# Substitutions in a nanobody against a bacterial autotransporter domain-containing protein

The target is a bacterial autotransporter domain-containing protein.

Target sequence: MAKSGQNANSFVGRWSYRSFLNNADLKAEPNDLLFGSGTIHLKEEAQDRMGGTIGGPGWSLDLHGSLAYGSPMEARFQGQGIVSGAEWIYAYVGWLVPVWPNSTNALQTAAMVGSVTRVIAHPSGNGGASPAGVVASFYAVRQS

Starting nanobody, numbered sequentially along the chain: EVQLVESGGGLVQAGGSLRLSCVASGIKSISVLMAWYRQPPGNERDWVATIFHDFLTYADSVKGRFTVSRDNAKNTLYLQMNSLEPEDTATYYCWDDFRDIWGQGTLVTVSS

Co-folded model of the target and the binder:
Amino acid sequence: MAKSGQNANSFVGRWSYRSFLNNADLKAEPNDLLFGSGTIHLKEEAQDRMGGTIGGPGWSLDLHGSLAYGSPMEARFQGQGIVSGAEWIYAYVGWLVPVWPNSTNALQTAAMVGSVTRVIAHPSGNGGASPAGVVASFYAVRQS
Amino acid sequence: EVQLVESGGGLVQAGGSLRLSCVASGIKSISVLMAWYRQPPGNERDWVATIFHDFLTYADSVKGRFTVSRDNAKNTLYLQMNSLEPEDTATYYCWDDFRDIWGQGTLVTVSS
Repeated sequence: MAKSGQNANSFVGRWSYRSFLNNADLKAEPNDLLFGSGTIHLKEEAQDRMGGTIGGPGWSLDLHGSLAYGSPMEARFQGQGIVSGAEWIYAYVGWLVPVWPNSTNALQTAAMVGSVTRVIAHPSGNGGASPAGVVASFYAVRQS
Repeated sequence: EVQLVESGGGLVQAGGSLRLSCVASGIKSISVLMAWYRQPPGNERDWVATIFHDFLTYADSVKGRFTVSRDNAKNTLYLQMNSLEPEDTATYYCWDDFRDIWGQGTLVTVSS
């Protein structure tokens, strides 16, 4: 089939990425809630299959996943890699932030929001462990 | 407003050590994600080390010789540089990820 899915192409590209712990206390400083920061690069590997990377200086995870049709359309992907000698596995589920079709505001930048989950435990930097099952919220903005 | 000021650079013989400091002002606390970069003369700025909460990562060229650390009470990021080589000659910059701000840099010259 010809390339015709506007939503599929809307996930392809480079995205700034930040995730934050889900903490309801408004006194918590946003800086203290930072769970992850980096760049997502998504590419189409096959029809409805996505690949790419998420990472930053000193770390990188290989992304593999897919698009799920629906309203809204959903991207699901898993990142896997070796960071500081240990395996990291994280799962991501995301949706495009709607652009308001009749808005007069031309500054609507493409963004993606969703969840990130630490799939397996891995060492922390202080001799302990970062436990599996922690879920954070992410916000990603298309770079251009 | 918010400023990062690096210090501690200078001239040092190969094999020597220096400790760089990056002091932040105008904020309650430095970012949980901070990094050091360096720009060798006539070259692009290169990543050196990152501290993110309690995770430390290093460029391969400095691993085992450089140590990044911080003192949150002093709003200060540190880079301990040991076993310096002439190839480490550069202007060193600290970077605050959350605020996307850079310091002005401190020059390190390593002589043979």

Every structure here is predicted, and every verdict on binding is computed from the modelled interface rather than measured.

## D to Y at position 97

Introduced into the binder's CDR3, Y97 gives a predicted affinity that is severely compromised. The original aspartate forms a salt bridge with target R18 and a hydrogen bond with target S37. Tyrosine meets target R76 instead, in a different pose, suggesting that the acid helps anchor the binder.

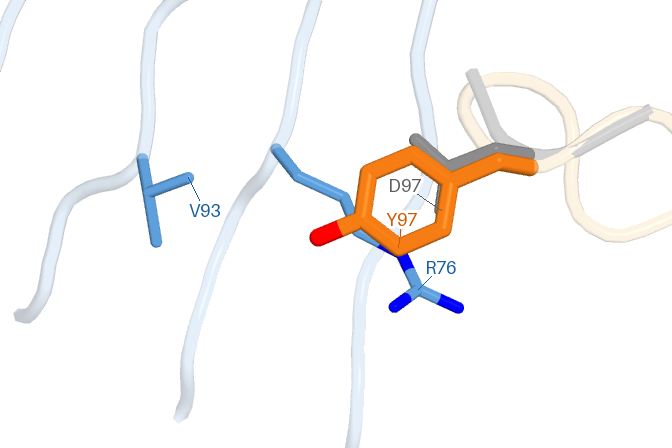
D to Y at position 97 near target R76 and V93, with the old binder laid onto the new pose (old side chain gray, new orange, target blue). The close-ups each come from a single predicted structure, whose polar contacts are dashed; only those that persist from model to model count as bonds in the text.

## S to N at position 31, D to E at position 97

The predicted binding outlook for this mutant is negative. In CDR1, position 31 switches its hydrogen bond from target N31 to target D32, and binder I30 and V32 lose their backbone bonds to target N31. Glutamate keeps the bond to target S37 but not the salt bridge. Either substitution could be responsible.

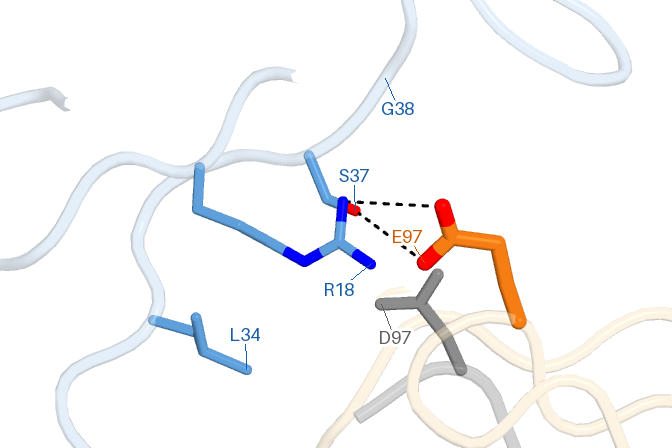
D to E at position 97, with target R18, L34, S37 and G38.

## L to P at position 33, F to S at position 52

The P33 and S52 mutant is predicted to bind the target worse. Proline still rests against target L34, but serine in CDR2 only grazes target F35, where phenylalanine covered L34 through G36. The pose shifts and CDR1 loses its bonds to target N31, perhaps through the missing ring or proline's backbone constraint.

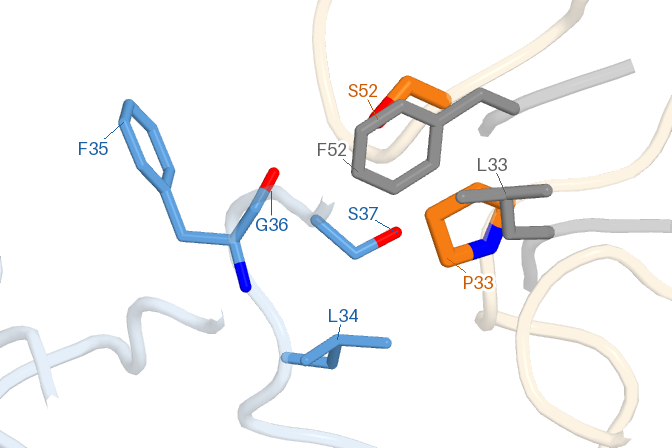
F to S at position 52 and L to P at position 33, with target L34 through S37.

## H to R at position 53, T to A at position 57

Should the binder carry R53 and A57 in CDR2, its affinity is expected to rise. Histidine bonds to the backbone of target L34, while the longer arginine, well suited to donating hydrogen bonds to carbonyls, also reaches that of D32. Alanine settles against target G58, which threonine only brushed, and binder T50 gains a bond to the backbone of target P57. Both substitutions enter the running best.

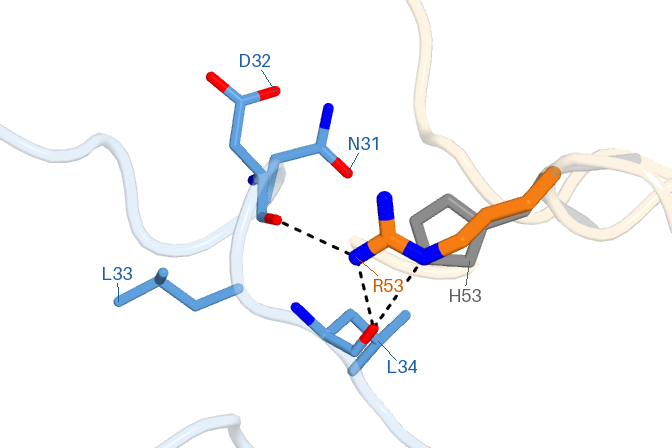
H to R at position 53, with target N31 through L34.

## S to H at position 29, L to N at position 33

According to the model, H29 with N33 likely enhances binding. Both replace CDR1 residues that make only marginal contact in the running best. Histidine bonds to target D32, while asparagine lies against target L34 and bonds to S37. These polar pairings plausibly explain the gain, though their shares cannot be separated. Both are carried forward.

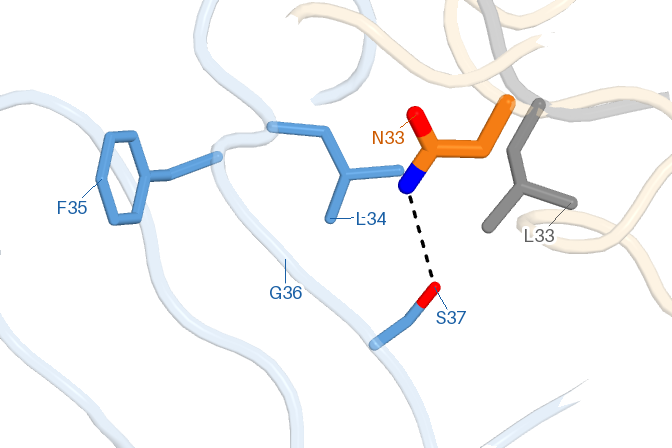
L to N at position 33, with target L34 through S37.

## I to E at position 30, R to L at position 53

The predicted affinity conferred by E30 and L53 trails far behind that of the running best. No reliable pose emerges. Previously, binder I30 bonded through its backbone to target N31, and R53 lay against target L21 and F35 while bonding to the target backbone. Leucine's side chain cannot supply those bonds, though the added acid may also contribute.

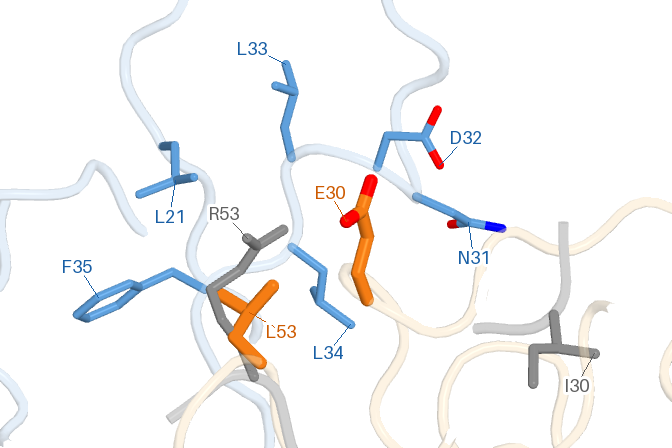
R to L at position 53 and I to E at position 30, with target L21 and N31 through F35.

## D to N at position 100

With N100 in CDR3, predicted affinity is essentially conserved. Neither residue makes steady contact with the target, so this charge appears to matter little. The running best keeps D100.

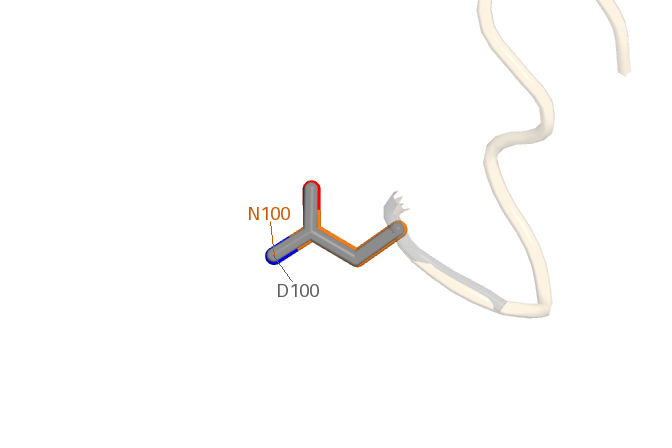
D to N at position 100, with no target residue close enough to be drawn.

## S to G at position 31

For G31, the modelled binding outlook is positive. Glycine gives up serine's hydrogen bond and only grazes target N31, but binder V32 and R99 now touch that residue, and H29 closes against target D32. Removing the side chain seemingly lets the surrounding residues sit closer, outweighing the lost bond. G31 joins the running best.

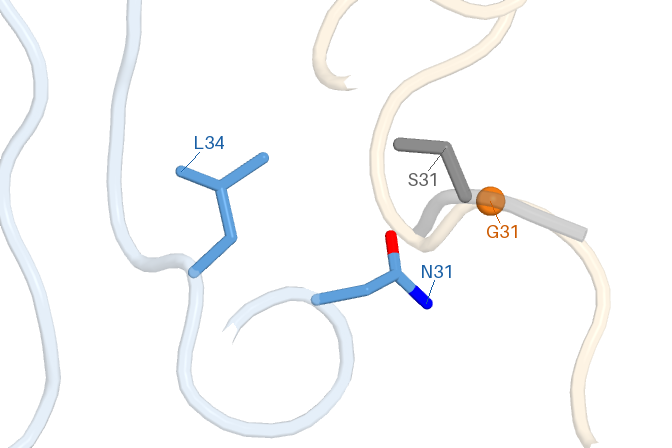
S to G at position 31, with target N31 and L34.

## T to K at position 50

The K50 mutant binds worse in the prediction. Lysine preserves threonine's bond to the backbone of target P57 and adds contact with that proline. However, binder W95 leaves target P57, L56 loses its backbone bond to target S84, and F98 leaves target R18. The longer side chain may crowd out its neighbours.

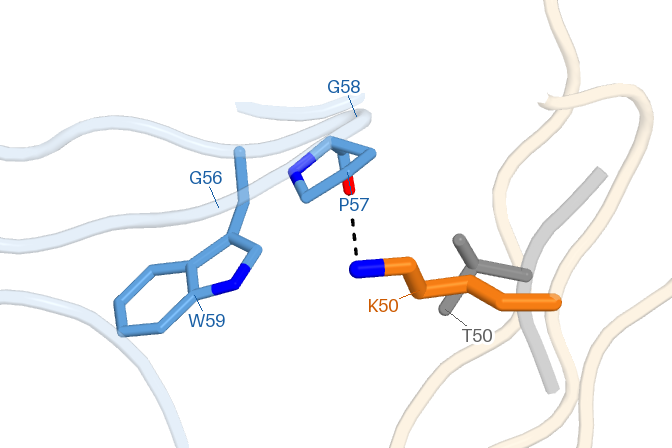
T to K at position 50, with target G56 through W59.

## L to R at position 56

If CDR2 carries R56, affinity is expected to fall. Leucine touches target G125 and bonds through its backbone to S84, whereas arginine lies against target N126. Binder D54 also loses its salt bridge with target R118, so the substitution appears to unsettle the loop beyond its own position.

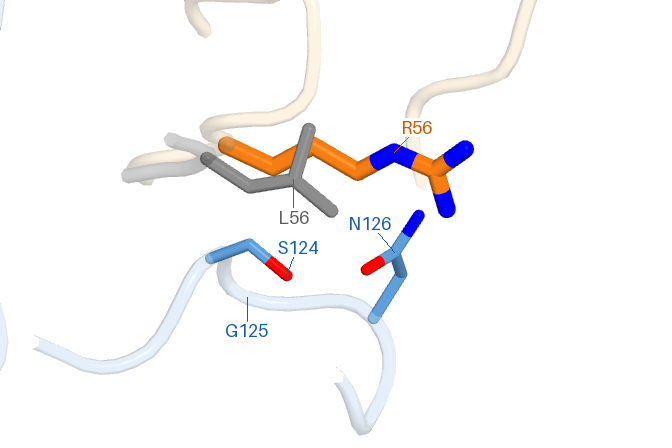
L to R at position 56, with target S124, G125 and N126.

## G to L at position 31, R to G at position 53

The model indicates that L31 with G53 likely diminishes binding greatly. It finds no dependable pose, so new contacts cannot be read. The pair adds bulk beside target N31 and removes the arginine that holds the backbone of target D32 and L34, and either could be costly.

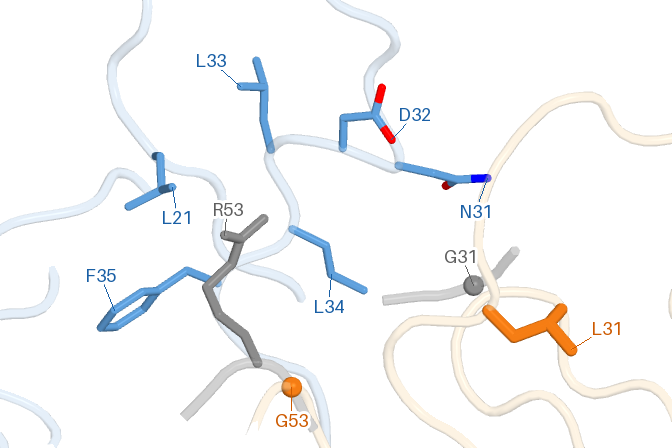
R to G at position 53 and G to L at position 31, with target L21 and N31 through F35.

## G to H at position 31

The computed affinity with H31 falls far short of the running best. Histidine touches target N31 and L34 more than glycine does, yet binder H29 loses target D32 and binder V32 loses its backbone bond to target N31. This lone substitution suggests that bulk here pries CDR1 out of place.

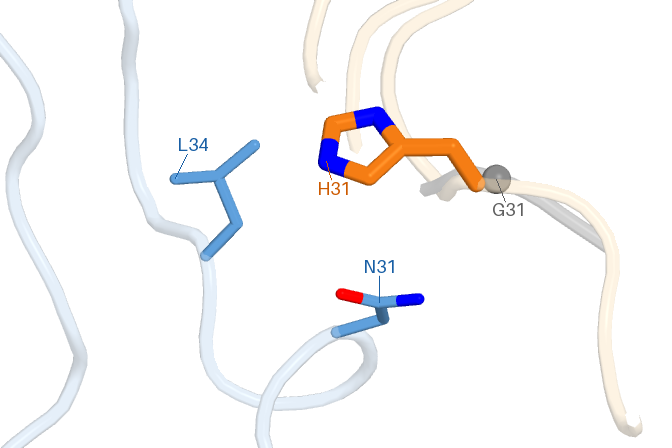
G to H at position 31, with target N31 and L34.

## R to I at position 53, D to T at position 54

Introduced together, I53 and T54 leave predicted affinity badly compromised. Isoleucine merely skims target L34 and F35, without arginine's hydrogen bonds. Threonine makes only glancing contacts, where aspartate had a salt bridge with target R118 and a backbone bond to S130. CDR1 also loses its backbone bonds to target N31, consistent with a general loosening.

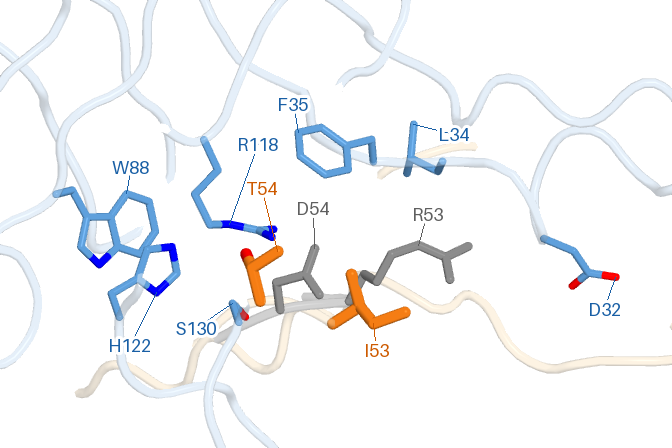
D to T at position 54 and R to I at position 53, with target D32, L34, F35, W88, R118, H122 and S130.

## N to R at position 33

The predicted outlook for R33 is strongly negative. Asparagine's bond to target S37 disappears, and arginine only brushes target L34, S37, P57 and W59. Binder T50 also loses its bond to target P57. The site seems to suit a short polar group that can meet the serine hydroxyl.

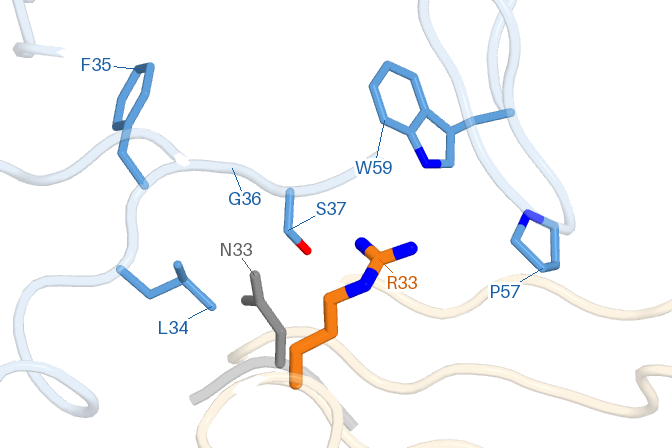
N to R at position 33, with target L34 through S37, P57 and W59.

## G to D at position 31, L to I at position 56

The D31 and I56 mutant is modelled to bind much worse. Aspartate gains a hydrogen bond to target N31, but binder I30 loses its own. Isoleucine bonds backbone to backbone with target S124, replacing leucine's contacts with S84 and G125. Both loops rearrange, so neither substitution can be singled out.

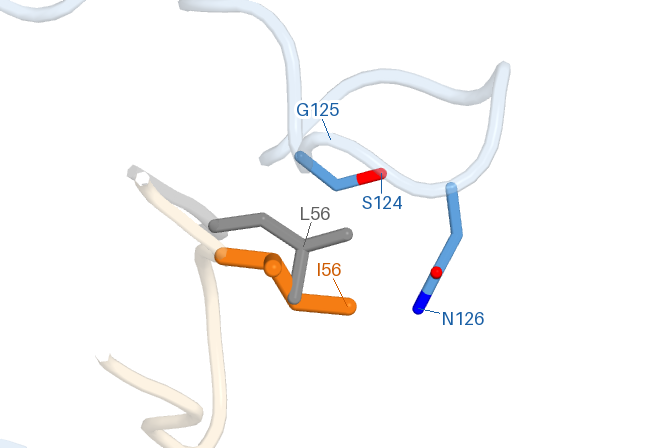
L to I at position 56, with target S124, G125 and N126.

## G to D at position 31, D to W at position 54

Should the binder carry D31 and W54, its predicted affinity drops sharply. Tryptophan nestles among target F35, W88, Y90 and H122 and bonds to the backbone of F35, but forfeits the R118 salt bridge. Aspartate presses against target N31 as binder I30 and V32 lose their bonds to it. The new aromatic contacts apparently cannot offset these losses.

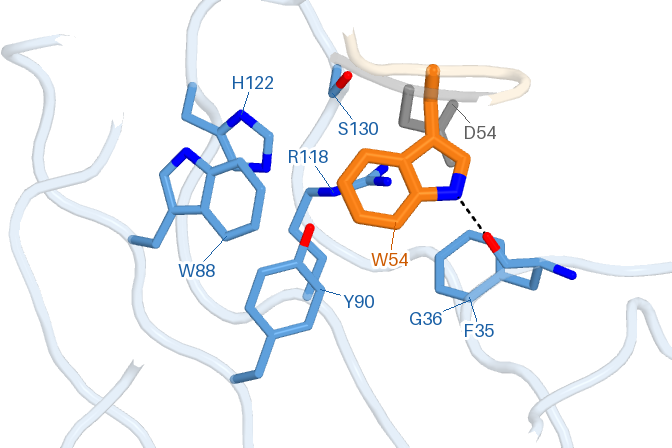
D to W at position 54, with target F35, G36, W88, Y90, R118, H122 and S130.

## G to T at position 31, D to L at position 54

By the model's account, T31 with L54 likely weakens binding considerably. Threonine touches target N31, while binder V32 and R99 lose their close contact with it. Leucine exchanges aspartate's links to target R118 and S130 for hydrophobic contact with F35 and W88. Crowding and lost charge pairing may both contribute.

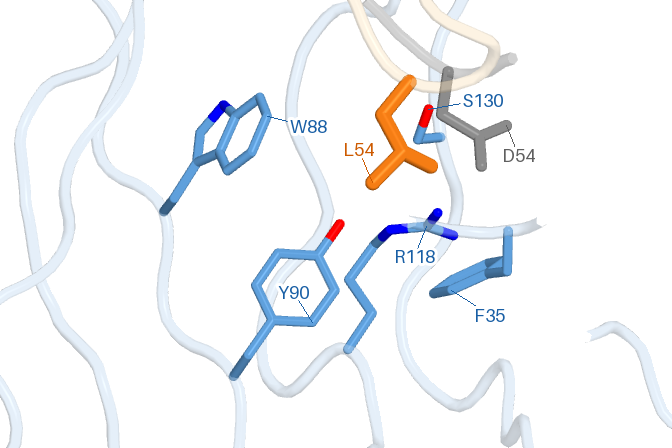
D to L at position 54, with target F35, W88, Y90, R118 and S130.

## F to W at position 98

The predicted affinity conferred by W98 roughly equals that of the running best. Both rings, in CDR3, lie against target R18, F20, P30, N31 and L34, so the larger one seems to fit without adding anything. F98 stays.

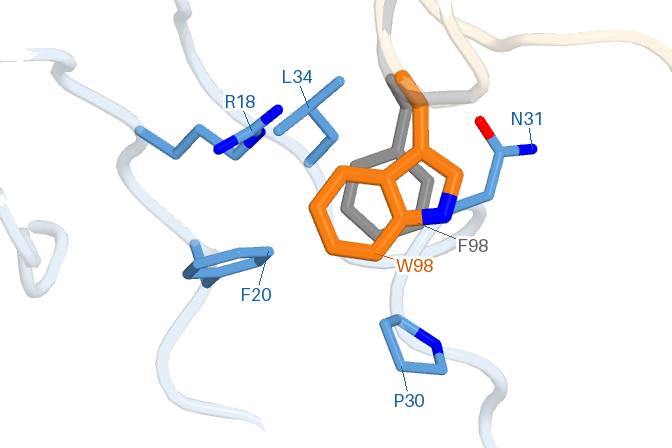
F to W at position 98, with target R18, F20, P30, N31 and L34.

## What the predictions favor

The best design overall carries H29, G31, N33, R53 and A57. Its modelled interface is confident, and it is predicted to bind far better than the starting nanobody.

Final sequence: EVQLVESGGGLVQAGGSLRLSCVASGIKHIGVNMAWYRQPPGNERDWVATIFRDFLAYADSVKGRFTVSRDNAKNTLYLQMNSLEPEDTATYYCWDDFRDIWGQGTLVTVSS

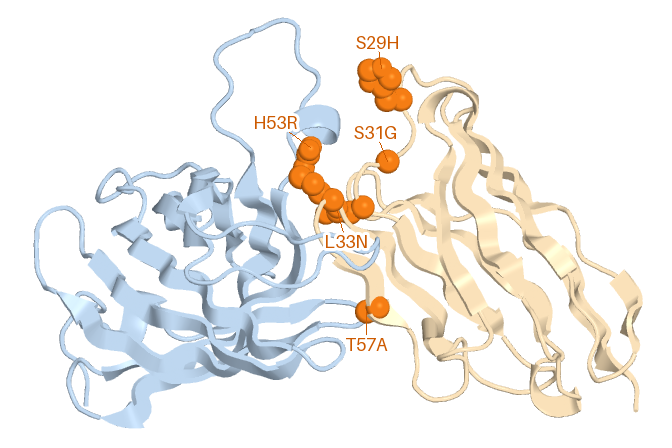
The final complex, with the target pale blue, the binder pale orange and the side chains that differ from the start as orange spheres.

The predictions favor a CDR1 that lies close against target N31 and D32. Glycine at binder position 31 appears to leave room for the backbone bonds of I30 and V32, with H29 bonding to target D32 and the short, polar N33 to target S37.

In CDR2, they favor arginine at 53 for the target backbone and aspartate at 54 for target R118, although both positions were only varied alongside others. A compact T50 and A57 suit target P57 and G58, and L56 lies by target S84 and G125. Binder F55 covers target W59, V83 and W88, while framework W47 rests on target P57 and G58.

In CDR3, they favor aspartate at 97, which in the final model bonds to target S37 without its initial salt bridge, and either aromatic tested at 98 for the patch around target F20 and P30.

The models argue against bulk at binder position 31, long basic side chains at 33, 50 and 56, and tyrosine at 97. New contacts at one residue tend not to help when they cost the surrounding loop its hydrogen bonds.